# Substitutions in a nanobody against a DksA/TraR zinc finger protein

The surface this nanobody covers is mostly helical: an N-terminal helix and a short helix from much later in the chain offer hydrophobic patches among long polar side chains. It belongs to a zinc finger DksA/TraR C4-type domain-containing protein from Comamonadaceae.

Target: MTHPAPQDSQRWQAIKAKLLQRQEELEREISAARAEIEQDAQNSPEEPGDAAQRLEAKEVRQAELARDQAEHASIGRALARIDAGEYGQCAQCGQSISEQRLLARPESTLCINCKQEAEEHAH

Starting nanobody: EVQLVESGGGTVQPGGSLRLSCEVSGTTLSIEYMGWDRQAPGKQRELVATIWSDGTKVYADSVKGRFAISRDKDKNTVYLEMNNLKPEDTAVYYCDVLTYDSASDRLSDSWGQGTQVTVSS

Here is the predicted structure of the unmutated complex.
């Protein structure tokens, strides 16, 4: 007599759930950041002393939005690979991605070597 | 070897509450998450809640707002407070833990034997 065994690879289910929750958080943050940028575009300052402060604040908001958008895109790719049964394999070289890297960066689709090569060849 | 001891299951009426506990022992490795899965008769095992070492808590949609996960790091114990229980919450609940061994760069899953939760009128 045997009992049904618990699923052996629960970590991928847990990682998928964490990614989906982060995706929802990012979607809310991206929507809020876009709304702030639109509001600021409608309220141009007339005072010269405030212009430098507002430019610096705008640059910070735009940088934060860009980081959120990049993370959101990485999560989308990782979720697609989970759905395709390909998660844990490097999308470029096919080798296993280290388990520490997947723990620290669950949105990763490249091993550390291929990620470094991609960054060196960007632009 | 990793040992997981679940407790706190039982039978309650709809709308009732239970608190599950799971104590993890037999390891000195880093615990990266602790959590709970469940399996109802004739259904596949499903994730219920996890608490990760970075403090992130993740819940299945079916339990959000009703269940709360927490961890006592000093005792390597995870808790699941289950409120407003429904008949569809009837299942065997399994404690789950992920450990990381930096010497081998290896993650390992471990789970307990489970504790029965029955919600019936």
């Amino acid at each position: 007599m045997t009992h049904p065994a618990p699923q052996d690879s629960q970590r991928w289910q847990a990682i998928k759930a964490k990614l989906l929750q982060r995706q929802e958080e990012l979607e809310r943050e991206i929507s809020a950041a876009r709304a702030e940028i639109e509001q600021d575009a409608q309220n141009s300052p007339e005072e010269p002393g405030d212009a430098a402060q507002r430019l610096e604040a705008k640059e910070v908001r735009q940088a934060e939005l860009a980081r959120d958008q990049a993370e959101h895109a990485s999560i989308g790719r990782a979720l697609a690979r989970i759905d395709a049964g390909e998660y844990g394999q490097c999308a470029q070289c096919g080798q296993s991605i280290s388990e520490q890297r997947l723990l620290a960066r669950p949105e990763s689709t490249l091993c550390i070597n291929c990620k470094q090569e991609a960054e060196e060849h960007a632009h | 070897e990793v040992q997981l001891v679940e407790s706190g299951g039982g039978t309650v009426q709809p709308g009732g509450s239970l608190r599950l506990s799971c104590e993890v022992s037999g390891t000195t490795l880093s615990i990266e998450y602790m959590g709970w899965d469940r399996q109802a008769p004739g259904k596949q095992r499903e994730l219920v809640a996890t608490i990760w070492s970075d403090g992130t808590k993740v819940y299945a949609d079916s339990v959000k707002g009703r269940f709360a996960i927490s961890r006592d790091k000093d005792k390597n114990t995870v808790y699941l407070e289950m409120n407003n229980l429904k008949p569809e919450d009837t299942a065997v609940y399994y404690c789950d833990v992920l450990t990381y061994d930096s010497a081998s760069d290896r993650l390992s899953d471990s789970w307990g034997q489970g504790t029965q939760v029955t919600v019936s009128s």

All structures and binding changes here come from computer prediction, with no laboratory measurement. Residues are numbered sequentially along each chain, without an antibody scheme.

At the start, the binder's CDR2 lies along the N-terminal helix, where its Trp52 rests on target Ala14, Ile15 and Lys18. CDR3 reaches target Glu99 and Gln100. Each candidate is built on the current lead, initially this starting design, and compared with it.

## Candidate 1: Y100K

Y100K, in CDR3, ranks far worse. Binder Tyr100 lies against target Gln100, whereas the lysine variant cannot be placed reliably on the target. A flexible, charged chain is probably a poor replacement for the flat ring. The starting design stays.

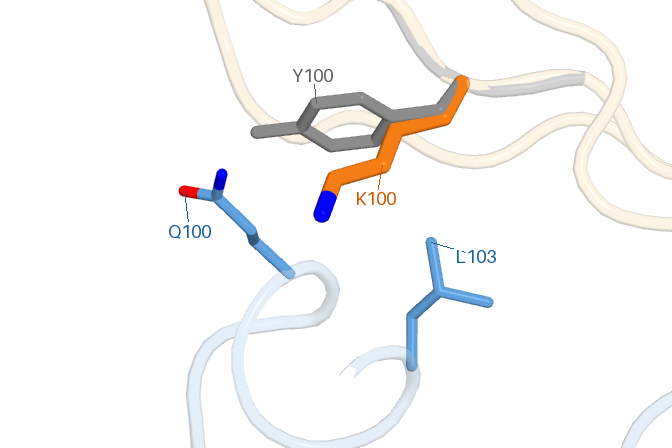
Y100K overlaid on the earlier pose near target Gln100 and Leu103, with the old side chain gray, the new one orange and target residues blue. These views use one predicted model apiece and draw its polar contacts as dashes; the text counts only contacts that most of the models share.

## Candidate 2: Y59W/R106H/L107I

With Y59W in CDR2 and R106H/L107I in CDR3, predicted binding is stronger. Binder Ile107 keeps leucine's packing and backbone hydrogen bond with target Glu99 and also reaches Trp12 and Leu103. Binder His106 hydrogen-bonds to target Arg11, where arginine only grazed Glu99. Binder Trp59 makes a backbone hydrogen bond to target Gln21, where tyrosine had no stable contact.

Binder Val58 also gains target Gln21, although binder Asp61 comes near the similarly charged target Glu24. Added hydrophobic packing may help, but no substitution is isolated. All three carry forward.

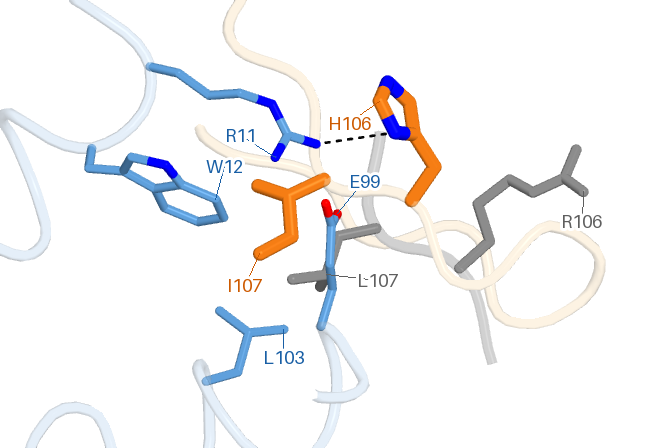
L107I and R106H with target Arg11, Trp12, Glu99 and Leu103.

## Candidate 3: L29F/D105S/D109F

Combining L29F in CDR1 with D105S/D109F in CDR3 sends computed binding sharply down, and no dependable complex emerges. Of the original binder residues, only Asp105 engages the target consistently, hydrogen-bonding to the backbone of Glu99 and Gln100. Its loss is the natural suspect, though either phenylalanine could contribute. None is kept.

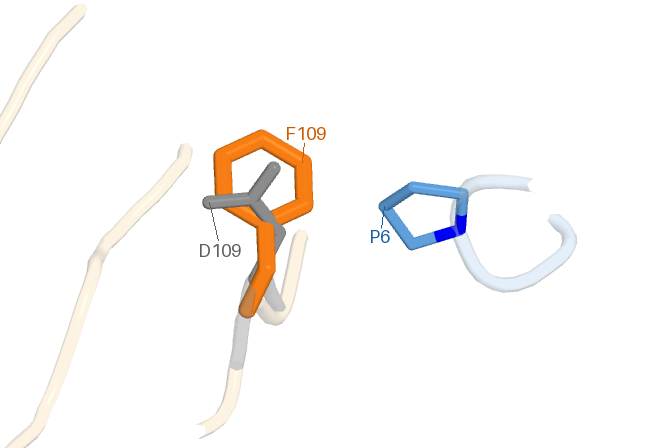
D109F overlaid on the earlier pose near target Pro6.

## Candidate 4: D105G

On its own, D105G in CDR3 greatly underperforms in silico, leaving the binder's placement uncertain. Glycine has no side chain to pack on target Glu99 or bond to the backbone there, and it makes loops more flexible. Aspartate is well suited to accepting hydrogen bonds from backbone amides at the start of a helix, which may be its role here. Binder Asp105 stays.

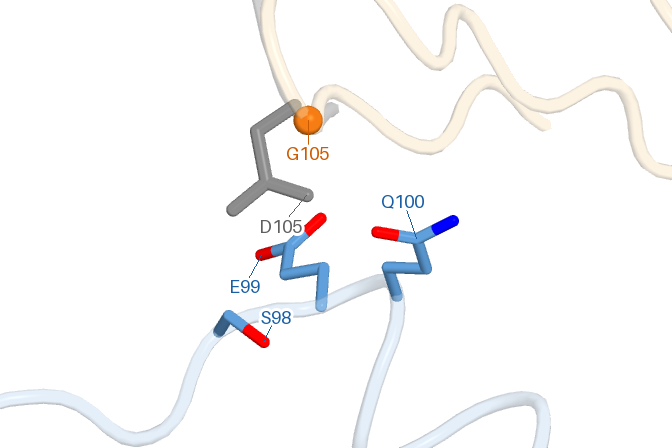
D105G overlaid on the earlier pose beside target Ser98, Glu99 and Gln100.

## Candidate 5: D109Y

D109Y, also in CDR3, is expected to enhance affinity. The aspartate has no lasting partner, but binder Tyr109 lies against target Gln10 and Arg11, whose long side chains plausibly offer a ring useful surface. Binder Ile107 also gains packing and a backbone hydrogen bond with target Arg11. This becomes the current lead.

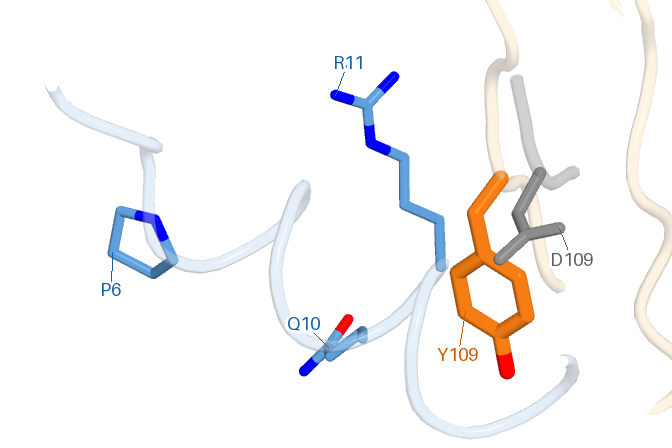
D109Y with target Pro6, Gln10 and Arg11.

## Candidate 6: Y33V/K57R

The pair Y33V/K57R, in CDR1 and CDR2 respectively, ranks better. Binder Val33 only brushes target Ala14, on which tyrosine packed, and binder Arg57 retains lysine's backbone hydrogen bond to target Gln21.

Elsewhere, binder framework Leu47 meets target Ala17 and binder His106 hydrogen-bonds to target Glu99, while binder Ile107 stops packing on target Arg11. The smaller valine may let the surfaces settle together, but its effect cannot be separated from the arginine's. Both carry forward.

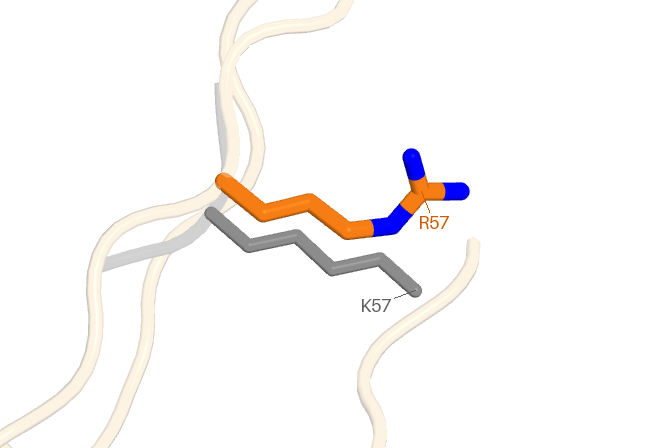
K57R, with no target residue near enough to be drawn.

## Candidate 7: W52F

Predicted binding is much weaker with W52F in CDR2. Binder Trp52 spans target Ala14, Ile15 and Lys18, while phenylalanine holds only Lys18. The hydrogen bond from binder His106 to target Glu99 also disappears. Covering this patch seems to take the larger indole ring, so tryptophan is retained.

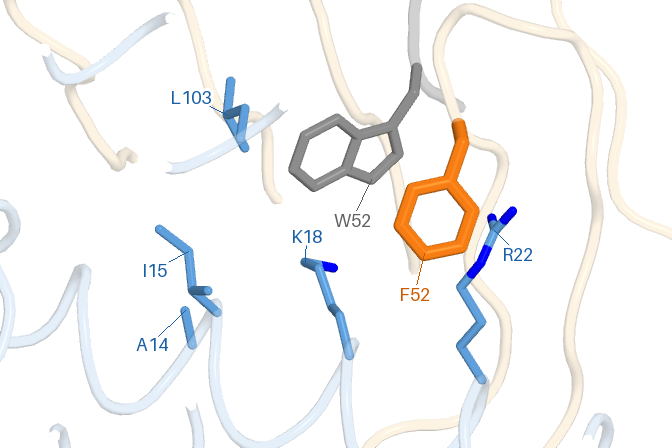
W52F with target Ala14, Ile15, Lys18, Arg22 and Leu103.

## Candidate 8: V33W

V33W, in CDR1, ranks far worse. Tryptophan packs against target Ala14, which valine hardly reaches, but the binder shifts. Its Asp105 loses packing on target Ser98, and its His106 loses the hydrogen bond to target Glu99. The bulk apparently gains local contact at the expense of CDR3. Valine stays.

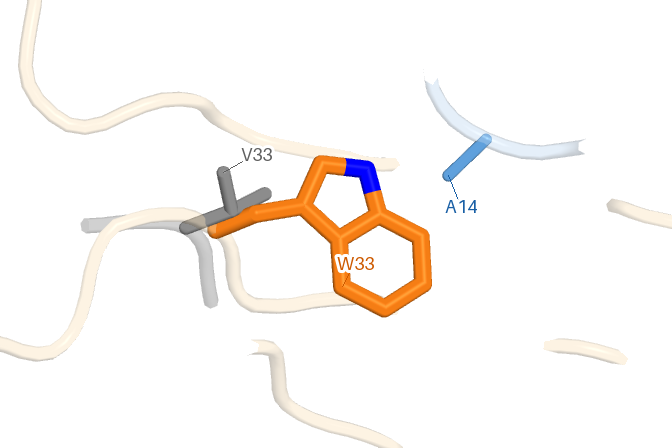
V33W beside target Ala14.

## Candidate 9: Y109M

Computed binding goes down with Y109M in CDR3. Methionine touches target Gln10 and Arg11 just as tyrosine does, so the contacts alone do not explain the drop. The binder does shift, perhaps because a rigid ring seats it better than a flexible chain. Tyrosine is kept.

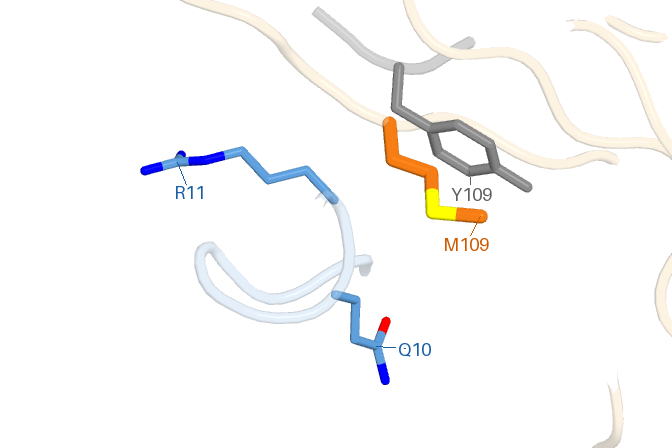
Y109M with target Gln10 and Arg11.

## Candidate 10: L98G/I107A

The CDR3 pair L98G/I107A is expected to reduce affinity greatly and yields no convincing binding mode. Binder Leu98 only skims target Arg11 and Ala14, but binder Ile107 nestles against target Trp12, Glu99 and Leu103. Alanine probably leaves that space underfilled, and glycine may loosen the base of the loop. Both are discarded.

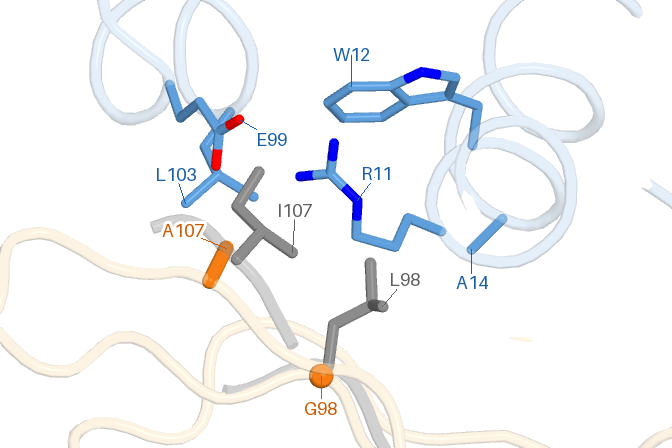
L98G/I107A overlaid on the earlier pose with target Arg11, Trp12, Ala14, Glu99 and Leu103.

## Candidate 11: W52L/V58I

In CDR2, W52L/V58I underperforms in silico by a wide margin, with no reliable placement. In the current lead, binder Trp52 and Val58 together cover target Ala14, Ile15, Ala17, Lys18 and Gln21. Given W52F, losing the indole is the likely cause, although isoleucine's effect is unknown. Neither is adopted.

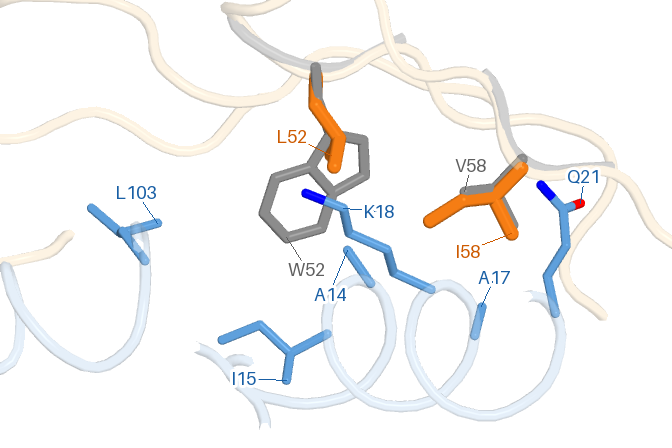
W52L/V58I overlaid on the earlier pose with target Ala14, Ile15, Ala17, Lys18 and Gln21.

## Candidate 12: W52F/Y100V

W52F in CDR2 with Y100V in CDR3 ranks far worse, and the complex is too uncertain to interpret. The pair shrinks the binder's ring over target Ala14 and Ile15 and removes the one over target Gln100 and Leu103. Since W52F is already costly alone, valine's share cannot be judged. The current lead stands.

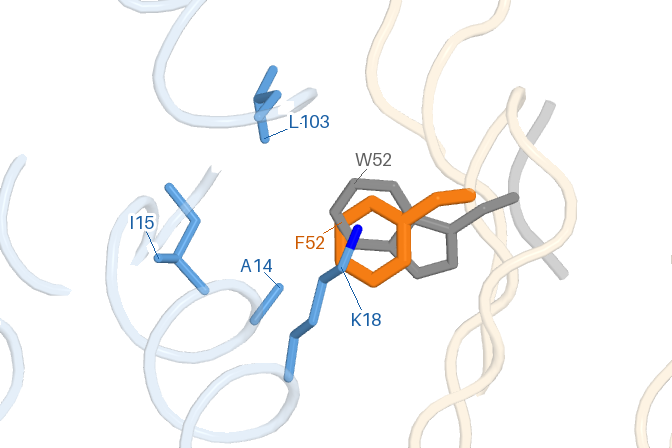
W52F with target Ala14, Ile15, Lys18 and Leu103.

## Candidate 13: E32R/W52N/V58I

With E32R in CDR1 and W52N/V58I in CDR2, predicted binding is far weaker. The binder docks differently. Its Glu32 lay on target Leu103, but Arg32 forms a salt bridge with target Glu71 while pressing against the positively charged target Arg22. Binder Asn52 and Ile58 both touch target Gln21, having left the patch around Lys18.

A new salt bridge evidently need not make up for an abandoned site, and the candidate is dropped.

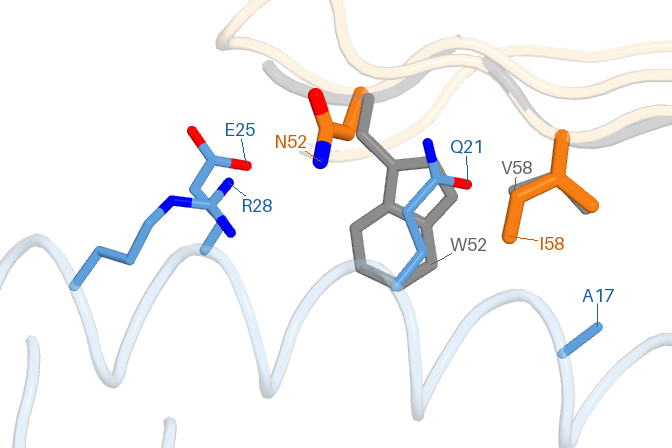
W52N and V58I with target Ala17, Gln21, Glu25 and Arg28, the old binder overlaid on the new pose.

## Candidate 14: D54E

D54E, in CDR2, leaves computed binding essentially unchanged. Either carboxylate forms a salt bridge with target Lys18, whose flexibility probably accommodates the extra length. Binder Tyr109 picks up target Pro6 with no clear benefit. The current lead keeps aspartate.

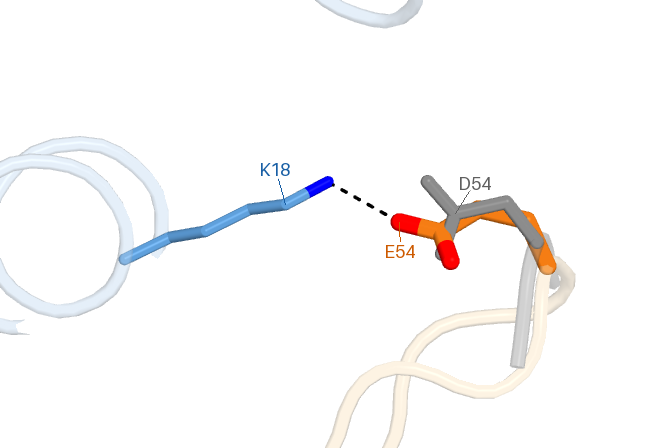
D54E beside target Lys18.

## Candidate 15: D54L/Y109R

Pairing D54L in CDR2 with Y109R in CDR3 is expected to reduce affinity substantially, and no trustworthy pose results. Leucine cannot form aspartate's salt bridge with target Lys18, and arginine replaces a packing ring with a positive charge that target Arg11 may repel. Either could be responsible, and neither is kept.

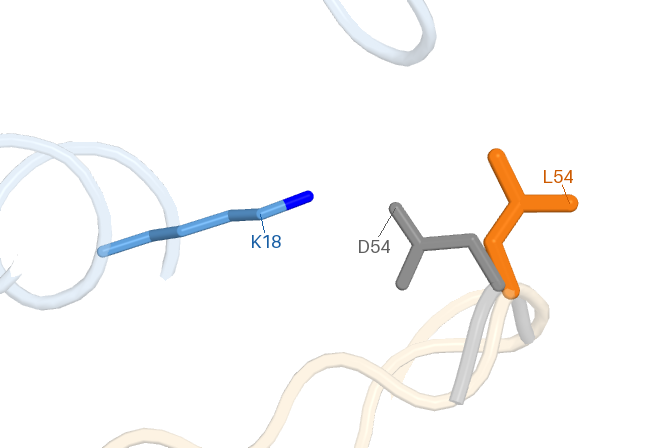
D54L overlaid on the earlier pose beside target Lys18.

## The final design: Y33V/K57R/Y59W/R106H/L107I/D109Y

Candidate 6, which inherits the substitutions of candidates 2 and 5, is the best overall. It ranks far better than the start, and its interface is predicted with confidence.

Final nanobody: EVQLVESGGGTVQPGGSLRLSCEVSGTTLSIEVMGWDRQAPGKQRELVATIWSDGTRVWADSVKGRFAISRDKDKNTVYLEMNNLKPEDTAVYYCDVLTYDSASDHISYSWGQGTQVTVSS

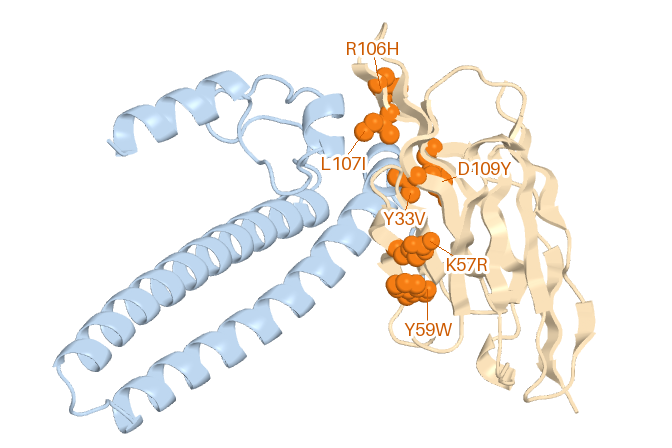
The final complex, with the target pale blue, the binder pale orange and side chains that differ from the start as orange spheres.

## What this target wants from a binder

Along the target's N-terminal helix, the predictions favor tryptophan at binder position 52, covering target Ala14, Ile15 and Lys18, and tyrosine at binder position 109, against target Gln10 and Arg11. Either acidic residue at binder position 54 pairs with target Lys18, while the CDR2 backbone bonds to target Gln21.

At the later helix, they favor binder Asp105 against the backbone of target Glu99 and Gln100, and binder Tyr100 over target Gln100 and Leu103. Binder Ile107 links the two helices through target Trp12 and Leu103, although its support, like that for binder Val33, Arg57, Trp59 and His106, rests largely on combined substitutions.

The predictions argue against shrinking binder Trp52, removing the Asp105 side chain, or placing lysine at position 100 or tryptophan at 33. They favor added contact when the binder stays seated on both helices.